# Nanobody edits against a tapeworm CHCH domain protein

A phenylalanine on a target helix, met by two binder leucines, is the landmark of this site on a CHCH domain-containing protein from Eucestoda. The sequence may cover just one domain.

Target: MALASKATSSVDDTEEDDPVIALIERTGCLDEHNAIMECMFDNKDWRKCQTQVKNFRHCMSKEKPPE

Starting nanobody (VHH): QVQLVESGGGLVQAGDSLRLSCAASGRTDGPYNMGWFRQALGKEREFVAVIYELLGLTYYTDSVKGRFTISRDNAKNTVYLQMNSLKPEDTAVYYCARGDPGSVRGVERPSEYDYWGQGTQVTVSS

Backbone model:
């Protein structure tokens, strides 16, 4: 039985389709965001993750081609 | 101890504006996720807005987009909710909340926030 791409159906589990993650993904900066998350997990200290924060902010400020 | 104190609530007419403030004291150094929730009489507490201070992002529930703006005053450790074009449906107790900066998921869940204010009443008459 083939299941369509509707795996993100209306069940009350939206972690895969979190609206803020989707927002970041649309900007093309999800990898930079995930680098911050990984750094924070590893270091438990945002002060140690400032390179990753800078990279994310730079990515978010870049001009994107019109959609 | 971290304390969050909301202020700025009151009684206003539909169409009016109000600005809520959330003043933080205690351990306030560093970026946090700062959120606003509201609870109308007889309803569950619902998410309104969040600012991710580390990331520089804001996010809003659909019913307030374009009318409410969350912002932070870096010098005063204070977060604001500017509420424009108020409607009777916005009547609620508004709560400020603080969560750790390392997560963007599940912001609408109260369990993602460690500290809460006492709430401030906003009443919008038609």
């Amino acid at each position: 039985m083939a299941l369509a791409s509707k795996a993100t159906s209306s069940v009350d589990d939206t972690e895969e389709d979190d609206p803020v993650i989707a927002l970041i993904e649309r900007t093309g900066c999800l990898d930079e965001h995930n680098a911050i998350m990984e750094c924070m997990f590893d270091n438990k200290d945002w002060r140690k993750c400032q390179t990753q924060v800078k990279n994310f902010r730079h990515c978010m400020s870049k001009e994107k081609p019109p959609e | 101890q971290v304390q969050l104190v909301e202020s700025g609530g009151g009684l206003v007419q539909a169409g009016d504006s109000l600005r809520l403030s959330c003043a933080a004291s205690g351990r306030t150094d560093g970026p946090y996720n700062m959120g606003w929730f509201r609870q109308a009489l007889g309803k569950e507490r619902e998410f309104v807005a969040v600012i991710y201070e580390l990331l520089g992002l804001t996010y809003y529930t659909d019913s307030v987009k374009g009318r409410f703006t969350i912002s932070r005053d870096n010098a005063k450790n204070t977060v604001y909710l500017q509420m424009n074009s108020l409607k009777p449906e916005d009547t609620a107790v508004y709560y400020c909340a603080r969560g750790d900066p390392g997560s963007v998921r599940g912001v609408e869940r109260p369990s993602e926030y460690d500290y809460w204010g006492q709430g401030t009443q906003v009443t919008v008459s038609s």

All structures and outcomes here are computed predictions, and real binding may differ. Residues are numbered sequentially along each chain, not by an antibody scheme.

At the start, the binder's CDR2 loop lies against target Phe56, Pro19, Val20, Ile24 and Val53. CDR3 meets target Asp18, Val20, Ile21 and His33, while CDR1 reaches target Trp46 and Arg47. Each mutant is made from and compared with the template, meaning the best design so far.

Mutant 1. R105N replaces a CDR3 arginine that rests against target Asp18 and Ile21. The mutant is predicted to bind worse, so Arg105 stays. Asparagine keeps the Ile21 contact but loses Asp18, suggesting that a long, positive side chain better suits this acidic stretch of the target.

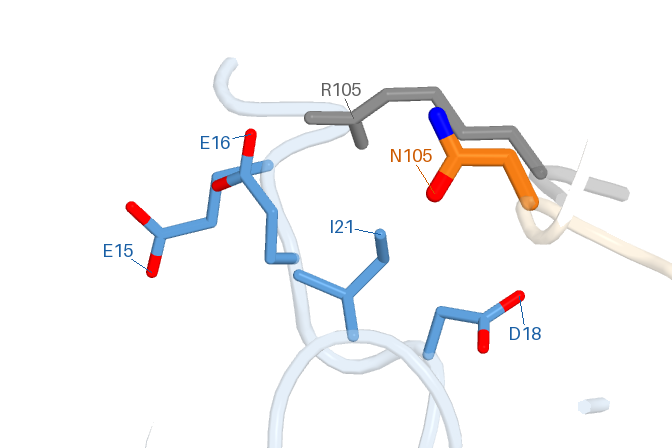
R105N, with the old side chain in gray, the new one in orange, and target Glu15, Glu16, Asp18 and Ile21 in blue. Throughout, dashed lines are the polar contacts of just the one model drawn; some don't hold up in repeat predictions, and the text doesn't count them.

Mutant 2. L57F puts an aromatic ring where a CDR2 leucine touches target Ile24 and Phe56. Predicted binding is about the same, and the template is unchanged. The ring adds target Val20 and Met60 to those contacts, while binder Arg105 loses target Ile21. There seems to be room for a larger hydrophobic group, but no net benefit from it.

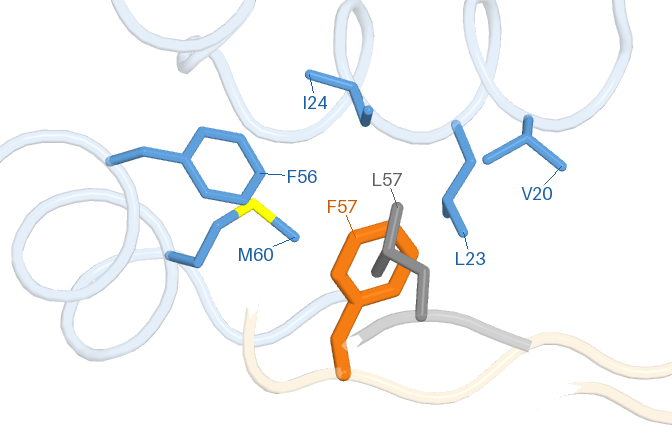
L57F among target Val20, Leu23, Ile24, Phe56 and Met60.

Mutant 3. L57N exchanges the same leucine, against target Ile24 and Phe56, for a polar residue of similar size. A far weaker binder is expected, and the edit is dropped. The mutant cannot be placed reliably on the target, so its contacts are unknown. Burying an amide against these nonpolar side chains is probably costly.

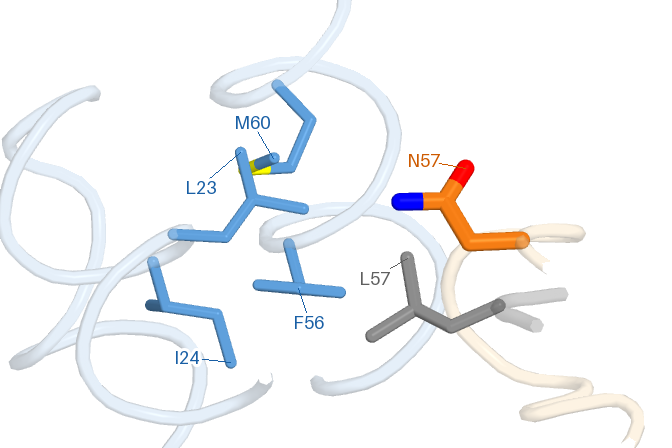
L57N with target Leu23, Ile24, Phe56 and Met60.

Mutant 4. G102L adds a side chain to a CDR3 glycine that only grazes target Met37 and Met40. This mutant is predicted to bind better and becomes the template. Leu102 settles against both methionines, whose flexible, nonpolar side chains can mould around it. The gain likely comes from covering hydrophobic surface that glycine leaves open.

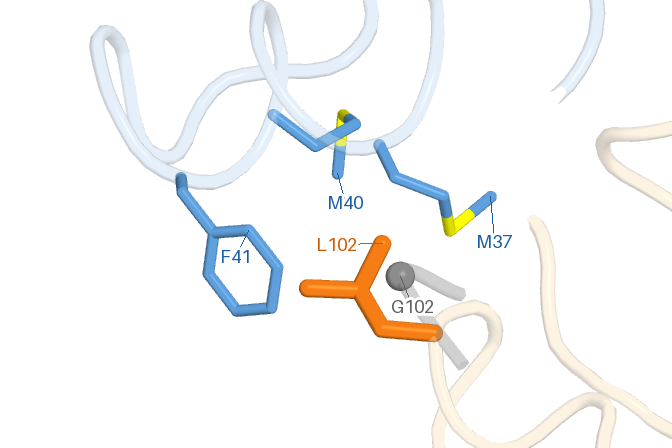
G102L beside target Met37, Met40 and Phe41.

Mutant 5. D29I changes a CDR1 aspartate that forms a salt bridge with target Arg47 in the starting design, though it only brushes that residue in the template. The result is expected to be a weaker binder and is set aside. Ile29 finds no stable partner, and binder Leu54 trades target Val53 for Trp46. Losing the attraction to Arg47 may let the binder shift.

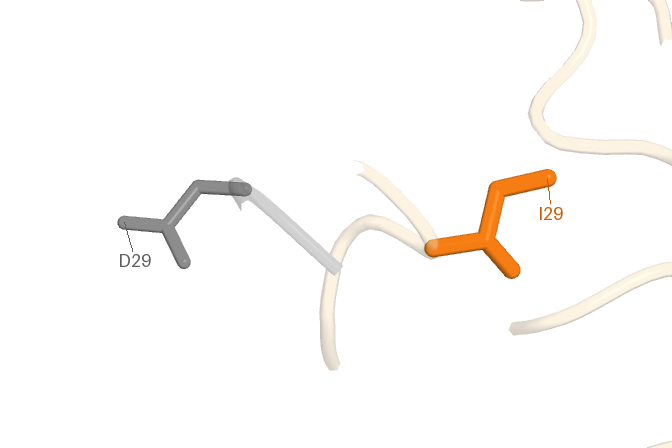
D29I, with the old binder laid onto the new pose and no target residue near enough to draw.

Mutant 6. L55T places a smaller, more polar residue where a CDR2 leucine leans on target Phe56. It is predicted to bind worse, and Leu55 is retained. Threonine still touches Phe56, but the backbone hydrogen bond from binder Glu53 to target Arg57 disappears, and target Met37 meets binder Val104 instead of Leu102. The shorter side chain appears to alter how both loops sit.

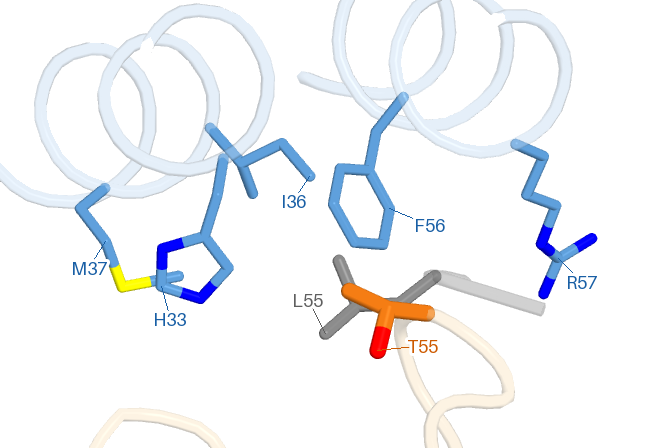
L55T with target His33, Ile36, Met37, Phe56 and Arg57.

Mutant 7. E53D shortens a CDR2 glutamate that makes a backbone hydrogen bond to target Arg57. The mutant is expected to be a weaker binder, so the template keeps Glu53. Both the bond and the negative charge survive, and the contacts do not explain the loss.

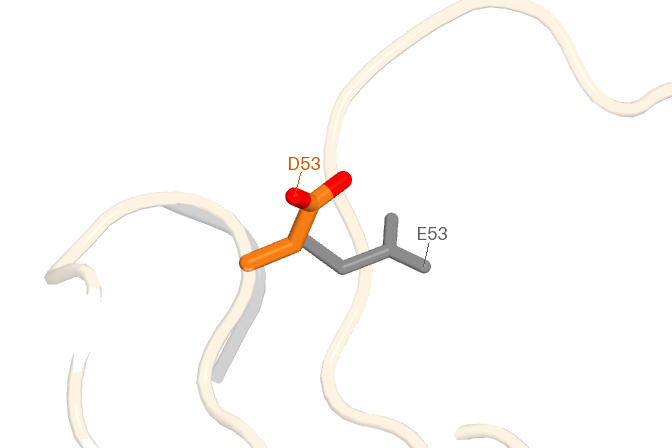
E53D, with no target residue close enough to be shown.

Mutant 8. L55N substitutes an amide for the CDR2 leucine side chain lying against target Phe56. This design is predicted to bind far worse and is discarded. No dependable pose emerges from which to read contacts. As at binder position 57, a likely cause is that asparagine must give up water without finding good hydrogen bond partners.

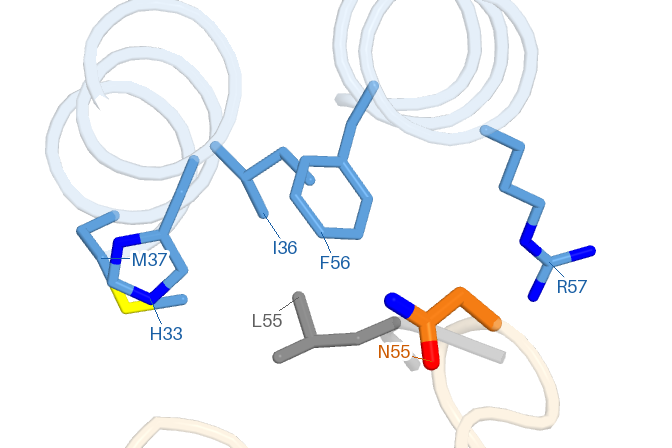
L55N laid onto the template's pose, near target His33, Ile36, Met37, Phe56 and Arg57.

Mutant 9. L57V takes one carbon from the CDR2 residue spanning target Ile24 and Phe56. A weaker binder is expected, and leucine stays. Valine reaches Phe56 but not Ile24, and binder Arg105 loses target Ile21. Taken with the phenylalanine and asparagine mutants, this suggests that the position needs a nonpolar side chain with at least the reach of leucine.

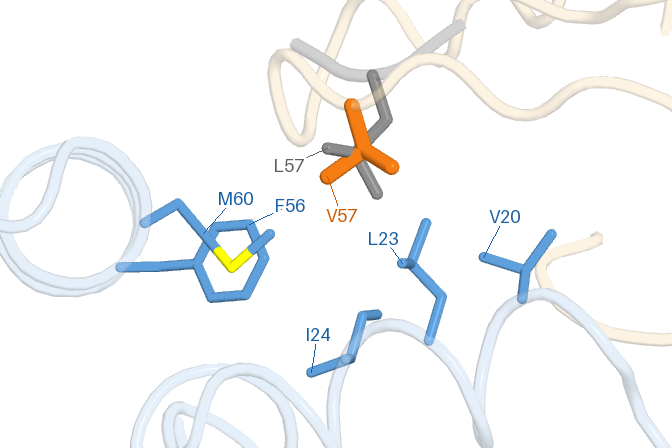
L57V among target Val20, Leu23, Ile24, Phe56 and Met60.

Mutant 10. Y52V swaps a CDR2 tyrosine resting on target Val20 for a small, branched residue. The mutant is predicted to bind worse and is not carried forward. Val52 hardly reaches Val20, binder Tyr59 loses that same residue, and binder Val104 loses target Ile21. The ring may both cover Val20 and help seat the surrounding side chains.

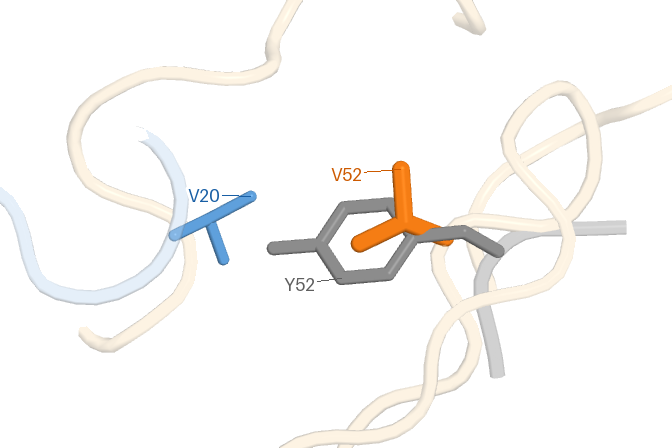
Y52V next to target Val20.

Mutant 11. D29M brings a flexible, uncharged side chain to the CDR1 position where aspartate lightly touches target Arg47. It is expected to be a weaker binder, leaving the template as it is. Methionine makes no lasting target contact. Since it differs from isoleucine in shape, the missing charge is a plausible common cause.

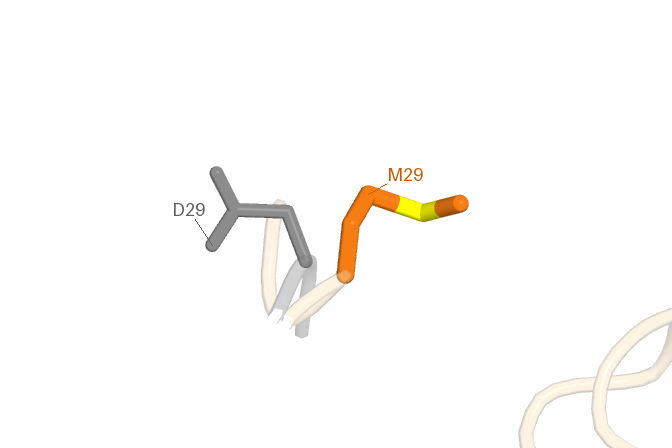
D29M, with the old binder overlaid on the new pose and no target residue within drawing range.

Mutant 12. L55W installs a bulky indole in place of the CDR2 leucine on target Phe56. The design is predicted to bind worse, so the edit is dropped. Tryptophan touches target His33, Ile36 and Met37 as well as Phe56, so the wider contact alone does not account for the result. It may be too large to sit comfortably between the target helices.

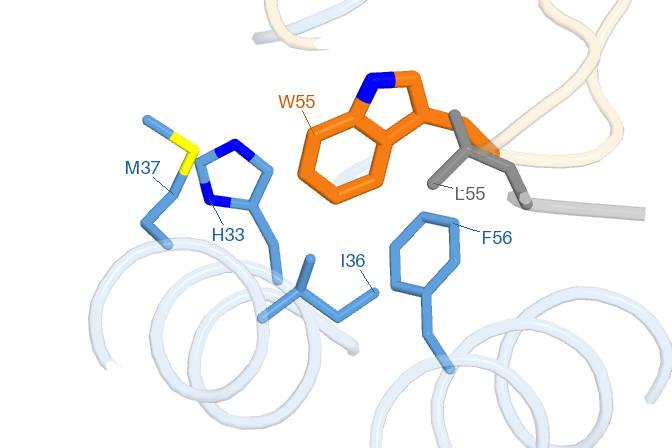
L55W with target His33, Ile36, Met37 and Phe56.

Mutant 13. R109F turns a CDR3 arginine in glancing contact with target Leu3 into an aromatic residue. Expected binding is essentially unchanged, and Arg109 remains. Phenylalanine forms no persistent contact with the target, probably because this position lies outside the main interface.

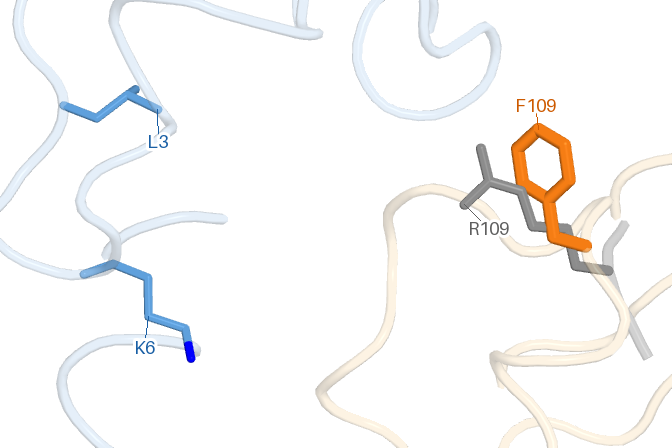
R109F near target Leu3 and Lys6.

Mutant 14. V104I adds one carbon to a CDR3 valine that sits against target Ile21. This mutant is predicted to bind worse, and valine is kept. Isoleucine holds on to Ile21 and also reaches target Met37. These contacts show no obvious defect, though the space may be too tight for the extra bulk.

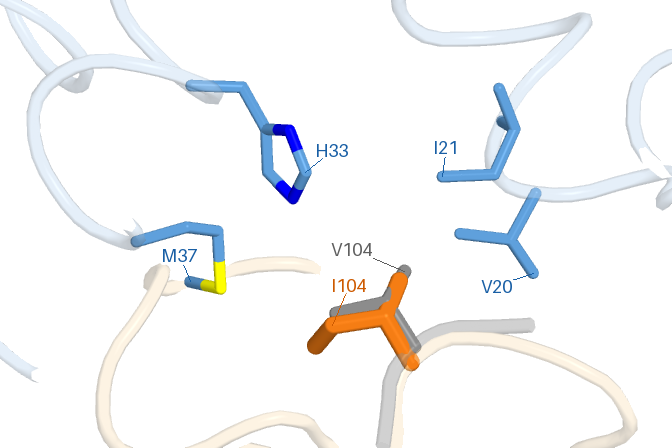
V104I among target Val20, Ile21, His33 and Met37.

Mutant 15. G56N gives a side chain to a CDR2 glycine that just skims target Arg57. The expectation is a weaker binder, so Gly56 stays. Asparagine makes fuller contact with Arg57, which leaves the loss unexplained. One possibility is that the loop depends on a backbone shape that glycine adopts more easily.

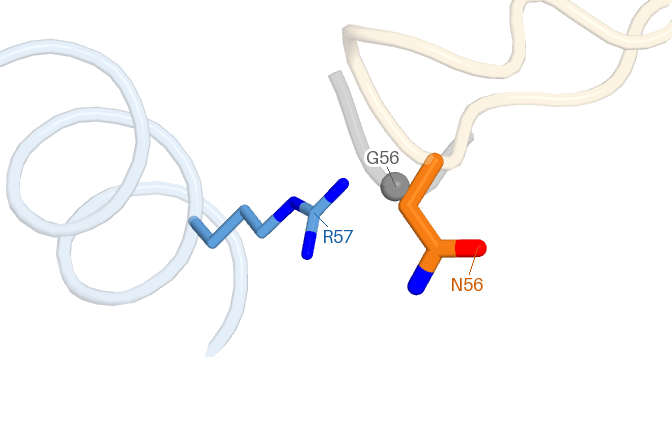
G56N beside target Arg57.

Mutant 16. D29Y introduces a large aromatic residue at the CDR1 aspartate that brushes target Arg47. It is predicted to bind far worse and is set aside. Like isoleucine and methionine, tyrosine finds no firm contact. All three remove the negative charge, and the ring's bulk may add a further penalty, although the contacts do not show why this drop is larger.

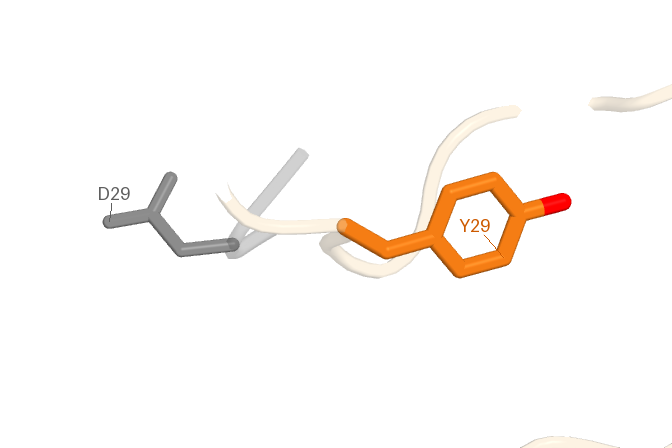
D29Y, with no target residue near enough to appear.

Mutant 17. R109D reverses the charge of the CDR3 arginine that grazes target Leu3. The mutant is predicted to bind about as well as the template, which is retained. Aspartate has no regular target partner. With positive, negative and aromatic residues faring alike, this position seems to contribute little.

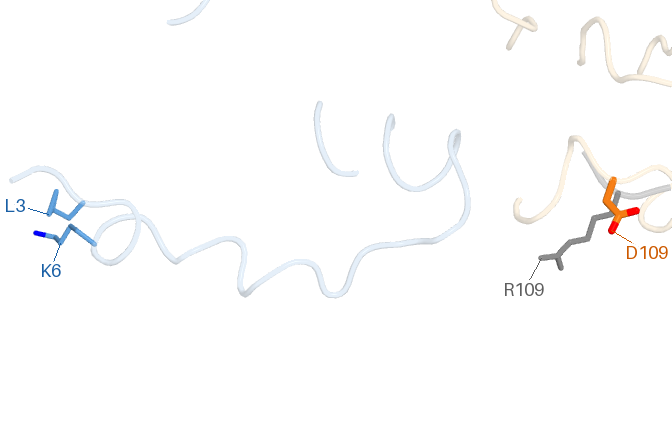
R109D near target Leu3 and Lys6.

Mutant 18. Y52F removes the hydroxyl from the CDR2 tyrosine on target Val20. The mutant is expected to be a stronger binder and becomes the template. Phe52 keeps the Val20 contact, binder Leu55 gains target Ile36, and binder Arg105 loses target Ile21. Read alongside Y52V, this suggests that the ring is the useful part and sits more easily on this nonpolar patch without a hydroxyl.

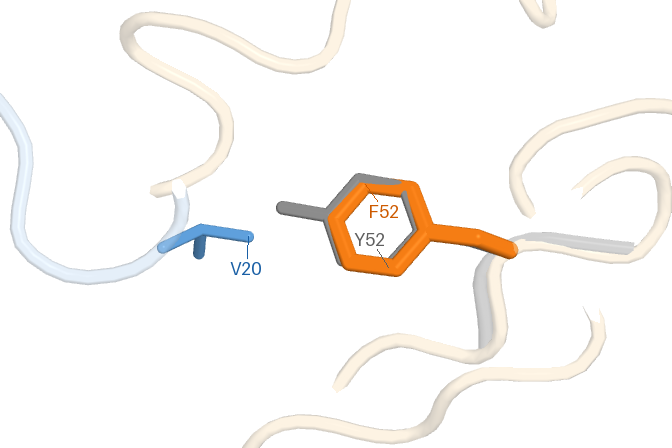
Y52F next to target Val20.

The best design overall carries G102L and Y52F. It is predicted to bind far better than the starting nanobody, with moderate confidence in the modelled interface.

Final design: QVQLVESGGGLVQAGDSLRLSCAASGRTDGPYNMGWFRQALGKEREFVAVIFELLGLTYYTDSVKGRFTISRDNAKNTVYLQMNSLKPEDTAVYYCARGDPLSVRGVERPSEYDYWGQGTQVTVSS

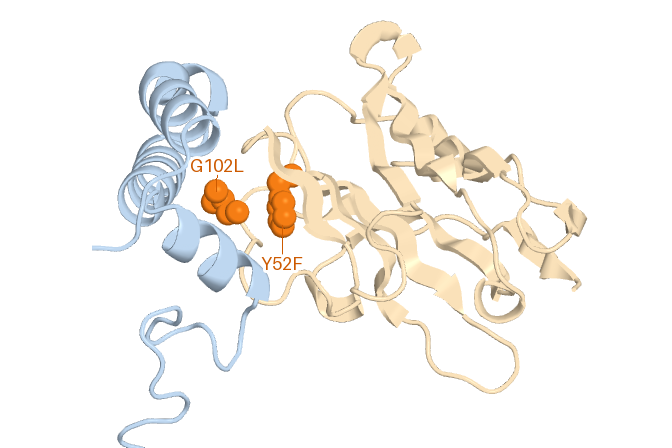
The whole final complex, with the target in pale blue, the binder in pale orange, and the G102L and Y52F side chains as orange spheres.

The predictions favor a binder that covers the target's helices with nonpolar side chains of well-matched size. In CDR2, that means Phe52 on target Val20, Leu55 on target Ile36 and Phe56, and leucine or phenylalanine at position 57 to reach target Ile24. In CDR3, it means Leu102 on target Met37 and Met40, and a compact Val104 against target Val20, Ile21 and His33. Binder Pro31, Leu54, Tyr59 and Gly106 also form part of the interface, but no edit tests them.

Around this core, the predictions favor complementary charges, with binder Asp29 facing target Arg47 and binder Arg105 near target Asp18. They also prefer Glu53 and Gly56 in CDR2 to the replacements tried, while binder position 109 tolerates change. The binder edits to avoid are polar or shorter residues at 55 and 57, loss of the ring at 52, uncharged hydrophobic residues at 29, and extra bulk at 55, 56 or 104, even where it adds contacts.